Residue replacements in a nanobody designed against a RelE/StbE toxin

The target was a bacterial mRNA interferase toxin of the RelE/StbE family, from a type II toxin-antitoxin system.

Target sequence: MVNYKVLIKNSAEKELRFLPGMDLKRVVKRLARLSINPRPVGSEKLSGQNHYRIRQGNWRIIYSVNEQRKEVAIFRIGHRREVYRND

Starting nanobody, numbered sequentially along the chain: EVKLVESGGGLVQPGGSLRLSCAASGRGFRSYNIGWYRQTPGKQRDLVAGITRFGVEEYGDSVKGRFTISRDNTKNTVYLQMNSLKPEDTAVYYCAATKLLAGFPSHADYWGQGTQVTVSS

The two are predicted to dock like this:
């Protein structure tokens, strides 16, 4: 059985720590499954990039998969209702 | 970096209990996931139980319901409570630390030196 290392960018870890407590645990469990299957049911490859998106509840997670190094890197965790932008 | 020291191993009869401790020194204990692994001679180290820095627990199938992992960040210590011990639980038990977000692979950043657990009549 090939397992992937699941790594997280420092900025994404900060985003993760701000999630409500049960959401935090659910997201961590969802991300742990990427070590076994980095492209689970419901994953979506993002156009024009080597990135993937998955959901857990109201949270969206952006990550990349390096097949040569067997690594998953979590780049971003955000709420699906981001309704404004700062210029 | 972190240094890990296991304790609490010993000889116990089948059905007995032991509590293992993994004491960490050095910086950044709270930034690590901690796993307990066990190894018999000639075999790879197998994950027994793990606890992430977020408090998410994971257990090997053979120990679910019998073993409980916990962490105390104020004492920089992770515990493994082992109940209903069986002869097949006999092994050297290692604790290990990783900065991976999730999962407890067989390669970790830091390892303890191990503590022997022997379950026999």
């Amino acid at each position: 059985m090939v397992n992937y290392k699941v790594l997280i960018k420092n900025s994404a870890e900060k985003e993760l720590r701000f999630l409500p407590g049960m959401d935090l645990k659910r997201v961590v469990k969802r991300l742990a499954r990427l070590s076994i299957n980095p492209r689970p049911v419901g994953s979506e490859k993002l156009s024009g990039q080597n990135h993937y998106r998955i959901r857990q509840g109201n949270w969206r997670i952006i990550y990349s998969v390096n097949e040569q190094r067997k690594e998953v890197a979590i780049f971003r965790i955000g709420h699906r209702r981001e309704v404004y932008r700062n210029d | 970096e972190v240094k890990l020291v296991e304790s609490g191993g010993g000889l116990v009869q089948p059905g007995g209990s032991l509590r293992l401790s993994c004491a960490a020194s050095g910086r950044g204990f709270r930034s690590y996931n901690i796993g307990w692994y066990r190894q018999t001679p000639g075999k790879q180290r197998d994950l027994v139980a793990g606890i992430t820095r977020f408090g998410v627990e994971e257990y090997g199938d053979s120990v679910k319901g019998r073993f409980t992992i916990s962490r105390d960040n104020t004492k920089n210590t992770v515990y493994l409570q082992m109940n209903s011990l069986k002869p097949e639980d006999t092994a050297v038990y290692y604790c290990a630390a990783t900065k991976l977000l999730a999962g407890f692979p067989s390669h970790a950043d830091y390892w303890g030196q191990g503590t022997q657990v022997t379950v026999s009549s």

Every gain, loss and unchanged result described here was computed rather than measured, as was every structure.

Trial 1 made the replacement H107F in the nanobody's CDR3, and predicted affinity stayed about level with that of the starting design. The histidine had made no consistent contact with the target, whereas the phenylalanine rested against target K5. An aromatic ring can lie along the hydrocarbon stem of a lysine, but here the added contact brought no clear benefit. The starting design remained the baseline, the best design so far and the one on which the next replacement was made.

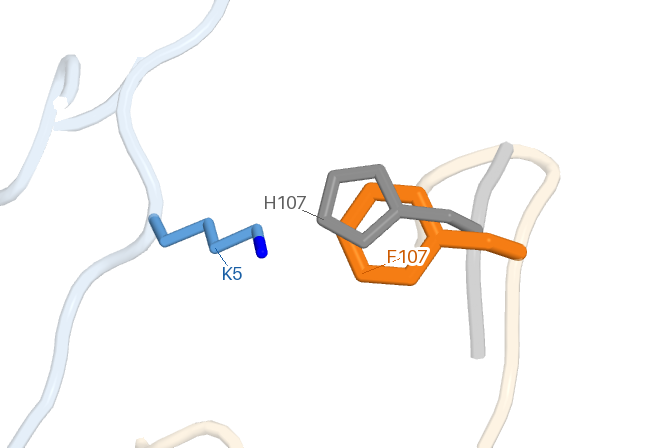
H107F beside target K5, with the old side chain in gray, the new one in orange and the target in blue. Dashes in these pictures mark polar contacts in a single prediction; the text follows the consensus of the predictions, so the two can differ.

In trial 2, R53G in CDR2 left the nanobody far less likely to bind, by the model. The arginine had formed a salt bridge with E13 on a target helix, despite lying near the like charge of target R17. With glycine, the model could not place the nanobody with confidence. Losing the charge pair was a plausible cause, and glycine may also have loosened the loop. R53 was kept.

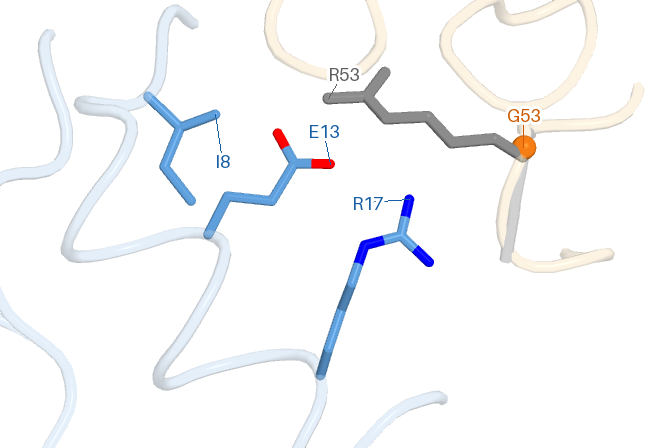
R53G laid onto the baseline pose, with target I8, E13 and R17.

Trial 3 tested R53F, and predicted affinity was much lower than the baseline's. Again no reliable binding arrangement emerged. Phenylalanine is large but has no charge to pair with target E13, which suggested that bulk alone could not stand in for the arginine. The replacement was dropped.

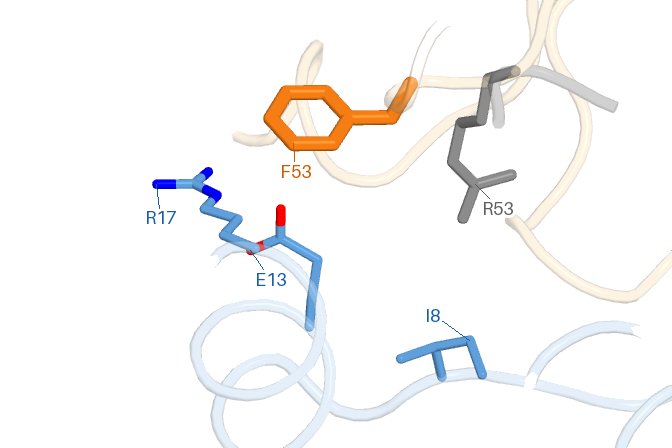
R53F with target I8, E13 and R17.

The CDR3 replacement F104Y, in trial 4, was predicted to be helpful. Neither ring touched the target consistently, so direct contacts did not explain the gain. New packing appeared elsewhere, however: binder F54 met target I8, binder L101 met target V28, and binder A102 met target V6. The added hydroxyl may have altered how the loop settled. The design with Y104 became the baseline.

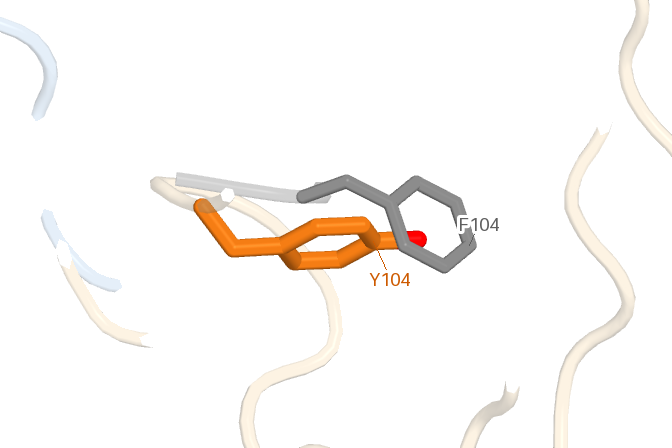
F104Y, with no target residue near enough to be drawn.

With F54Q in trial 5, the modelled interface deteriorated sharply. In the baseline, this CDR2 phenylalanine lay against target I8, E13, L16, L24 and V28, a mostly hydrophobic patch. The glutamine variant could not be positioned reliably. A flexible polar amide was probably a poor substitute for a broad nonpolar ring on that surface, and F54 stayed.

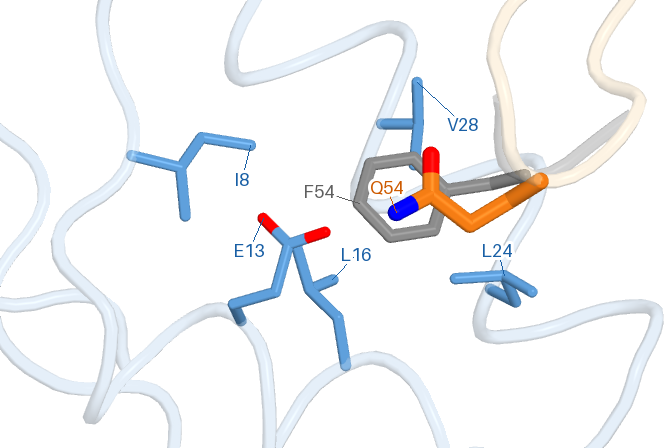
F54Q laid onto the baseline pose, with target I8, E13, L16, L24 and V28.

Trial 6 introduced L101K in CDR3, which was predicted to be very harmful. The leucine had shared a backbone hydrogen bond with target V6, while its side chain nestled between V6 and I8 on a target strand and V28, L31 and A32 on a target helix. With lysine, the model found no convincing complex, probably because burying a charge among nonpolar residues is costly. The baseline was unchanged.

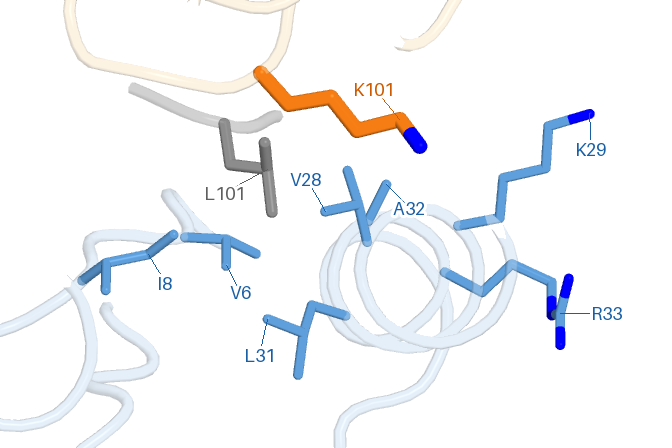
L101K laid onto the baseline pose, among target residues including V6, I8, V28, L31 and A32.

Trial 7 tried L101V, and predicted affinity was lower. Valine preserved the backbone hydrogen bond and still touched target V6, I8 and A32, but it no longer reached V28 or L31. Hydrophobic character alone therefore seemed insufficient: the side chain apparently also needed the length to fill the space between strand and helix. Leucine was retained.

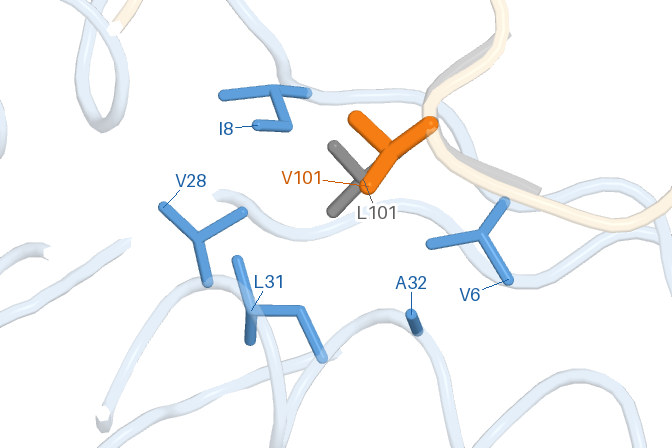
L101V with target V6, I8, V28, L31 and A32.

R53L, in trial 8, made binding much less likely, by the model. Leucine still leaned against target E13 but could not form the salt bridge, and binder V56 lost its contact with target K29. Touching the glutamate appeared to be worth far less than pairing with its charge. This variant was set aside.

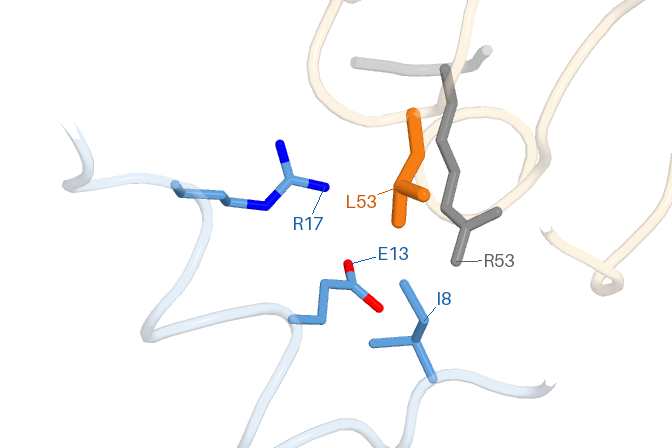
R53L with target I8, E13 and R17.

Trial 9 made V56L in CDR2, and the modelled interface deteriorated. Valine had sat against K25, V28 and K29 on a target helix, and leucine kept only the latter two. Binder F54 also lost its contact with target E13. Binder R53 no longer lay near target R17, but any relief of repulsion did not make up the difference. The longer side chain may have nudged CDR2 out of its close fit, and the baseline kept V56.

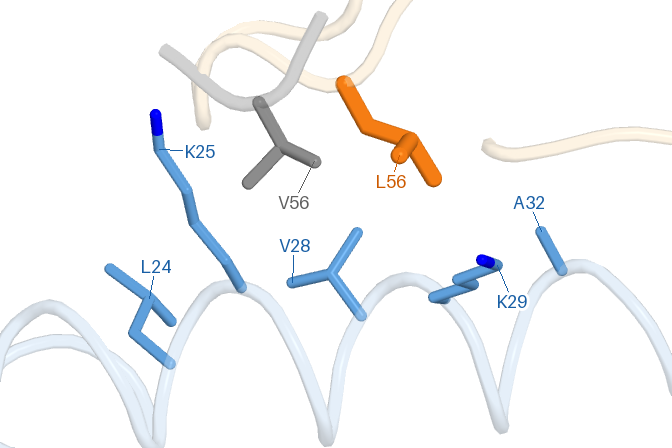
V56L with target L24, K25, V28, K29 and A32.

In trial 10, R53N gave a far lower predicted affinity. Asparagine made a hydrogen bond to target E13 in place of the salt bridge. Nearby, binder F54 lost target L24, while binder V56 picked up L24 and lost target K29. A short, neutral hydrogen-bond donor thus fared poorly, as glycine, phenylalanine and leucine had, pointing to a need for arginine's positive charge, perhaps together with its reach. R53 again stayed.

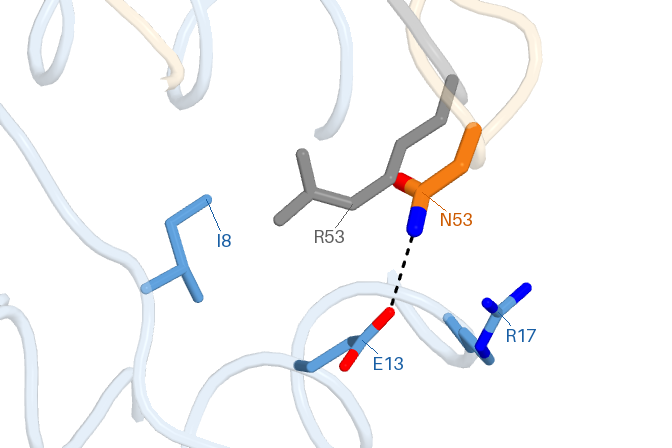
R53N with target I8, E13 and R17.

Trial 11, A102W in CDR3, was predicted to be harmful. In the baseline, the alanine fitted against target V6 and A32 and shared a backbone hydrogen bond with V6. Tryptophan made no lasting contact with the target, and neighbouring binder L101 lost target V28. The large ring probably could not fit where the methyl group had, so the bigger residue ended up touching less. It was not carried forward.

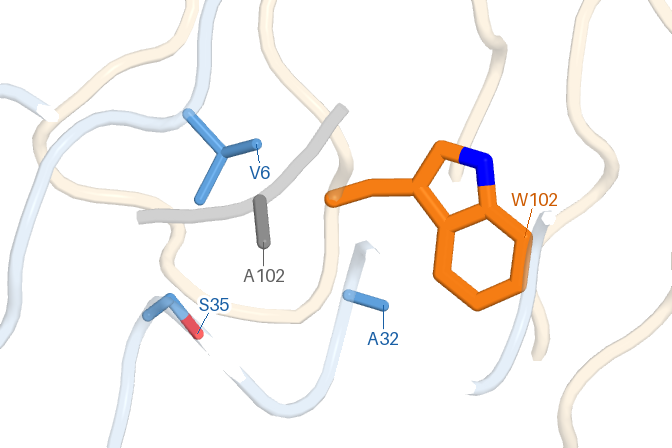
A102W with target V6, A32 and S35.

After L101Y in trial 12, the nanobody was far less likely to bind, by the model. Leucine had fitted among target V6, I8, V28, L31 and A32, but tyrosine yielded no dependable placement. Its rigid ring and polar tip may have been too much for that hollow. Together with the lysine and valine results, this suggested a preference for a nonpolar side chain of about leucine's size, and L101 remained.

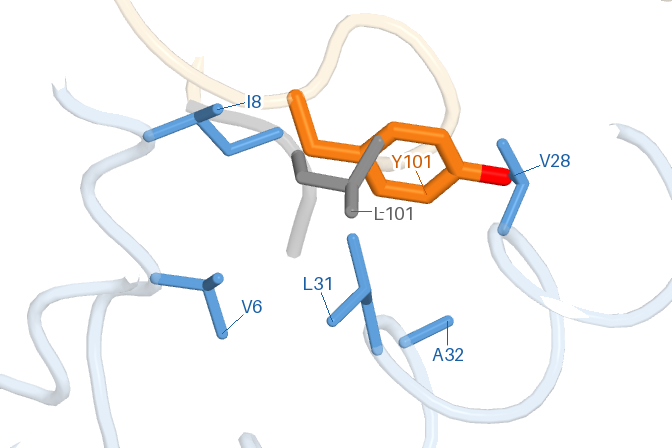
L101Y with target V6, I8, V28, L31 and A32.

Trial 13 introduced L100D in CDR3, and the modelled interface improved greatly. Leucine had lain against K5 and L7 on the target strand. Aspartate gave up L7, stayed against K5 and added a hydrogen bond to the backbone of target V6. A short carboxylate is well suited to accepting a bond from an exposed backbone NH, and the nearby lysine may have favored its negative charge, although no salt bridge was seen.

The effects spread beyond that position. Binder Y104 gained a hydrogen bond to target S35, and binder H107 came against target N3. Meanwhile, the three packing contacts gained in trial 4 disappeared, suggesting that they were dispensable in this arrangement. The new baseline carried L100D+F104Y.

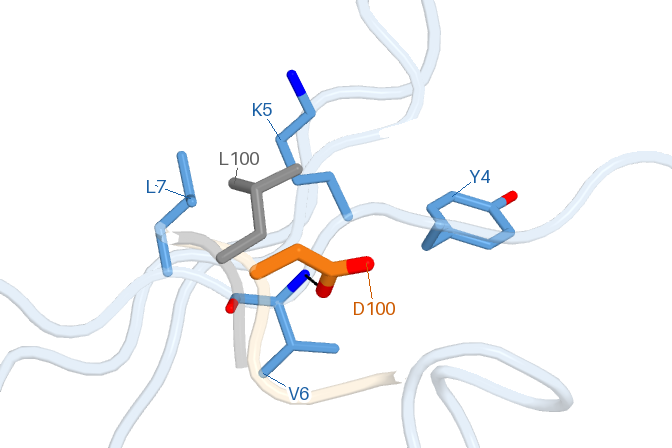
L100D with target Y4, K5, V6 and L7.

K99L, in trial 14, was predicted to be harmless but offered no clear gain. Both lysine and leucine at this CDR3 position only grazed target V6 and L7, which probably explained why exchanging a charged side chain for a nonpolar one mattered so little. The baseline kept K99.

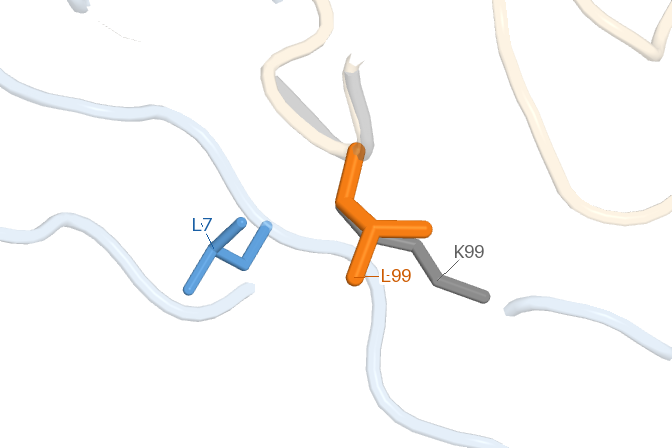
K99L beside target L7.

Trial 15 tested D100Q, and predicted affinity was much lower. Glutamine still touched target K5 but lacked the hydrogen bond to the backbone of target V6. Binder Y104 lost its bond to target S35, and binder H107 left target N3. Binder F54 and L101 regained target I8 and V28, respectively, so the contacts largely reverted to those seen with leucine. Polarity alone appeared insufficient, and aspartate's short reach, its charge or both probably mattered. D100 was retained.

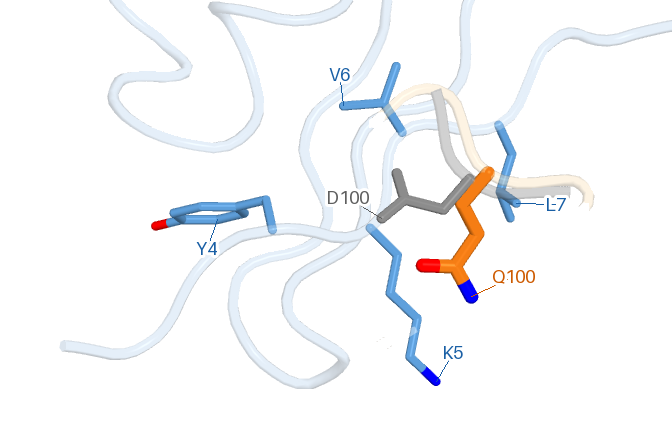
D100Q with target Y4, K5, V6 and L7.

In trial 16, Y104T made the nanobody more likely to bind, by the model. In the baseline, the tyrosine had hydrogen-bonded to target N3 and S35 and also rested against N3. Threonine kept only the hydrogen bond to N3. Binder L101 shifted too, regaining target V28 while losing I8 and A32. These contacts did not readily explain the gain, although a compact hydroxyl-bearing residue may have let CDR3 settle more comfortably. T104 was carried forward.

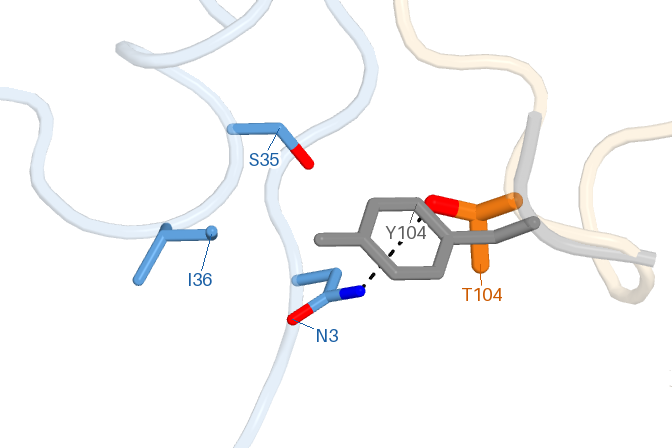
Y104T with target N3, S35 and I36.

The best design overall came from trial 16 and differed from the starting nanobody by L100D+F104T. Its predicted affinity was far higher than at the start, and its interface was modelled with confidence.

Final sequence: EVKLVESGGGLVQPGGSLRLSCAASGRGFRSYNIGWYRQTPGKQRDLVAGITRFGVEEYGDSVKGRFTISRDNTKNTVYLQMNSLKPEDTAVYYCAATKDLAGTPSHADYWGQGTQVTVSS

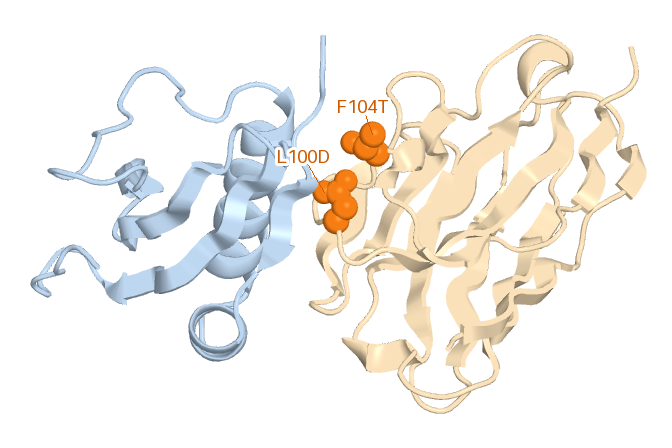
The whole final complex, with the target in pale blue, the binder in pale orange and the side chains that differ from the start as orange spheres.

Against this target, the predictions favored a binder anchored through both CDR2 and CDR3. In CDR2, they favored a long, positive arginine at 53 to pair with target E13, a nonpolar ring at 54 on the patch around target L16 and L24, and a compact valine at 56 against target K25, V28 and K29. In CDR3, they favored aspartate at 100 and leucine at 101, both hydrogen-bonded to the backbone of target V6, with the leucine side chain reaching target V28 and L31. A small alanine suited binder position 102, and threonine, bonded to target N3, was the preferred residue tried at 104.

The single replacements tried at binder positions 99 and 107 made little difference. What the predictions disfavored in the binder was a neutral residue at 53, a polar amide at 54, extra bulk at 56 or 102, leucine or glutamine in place of aspartate at 100, and a charged, shorter or aromatic side chain at 101.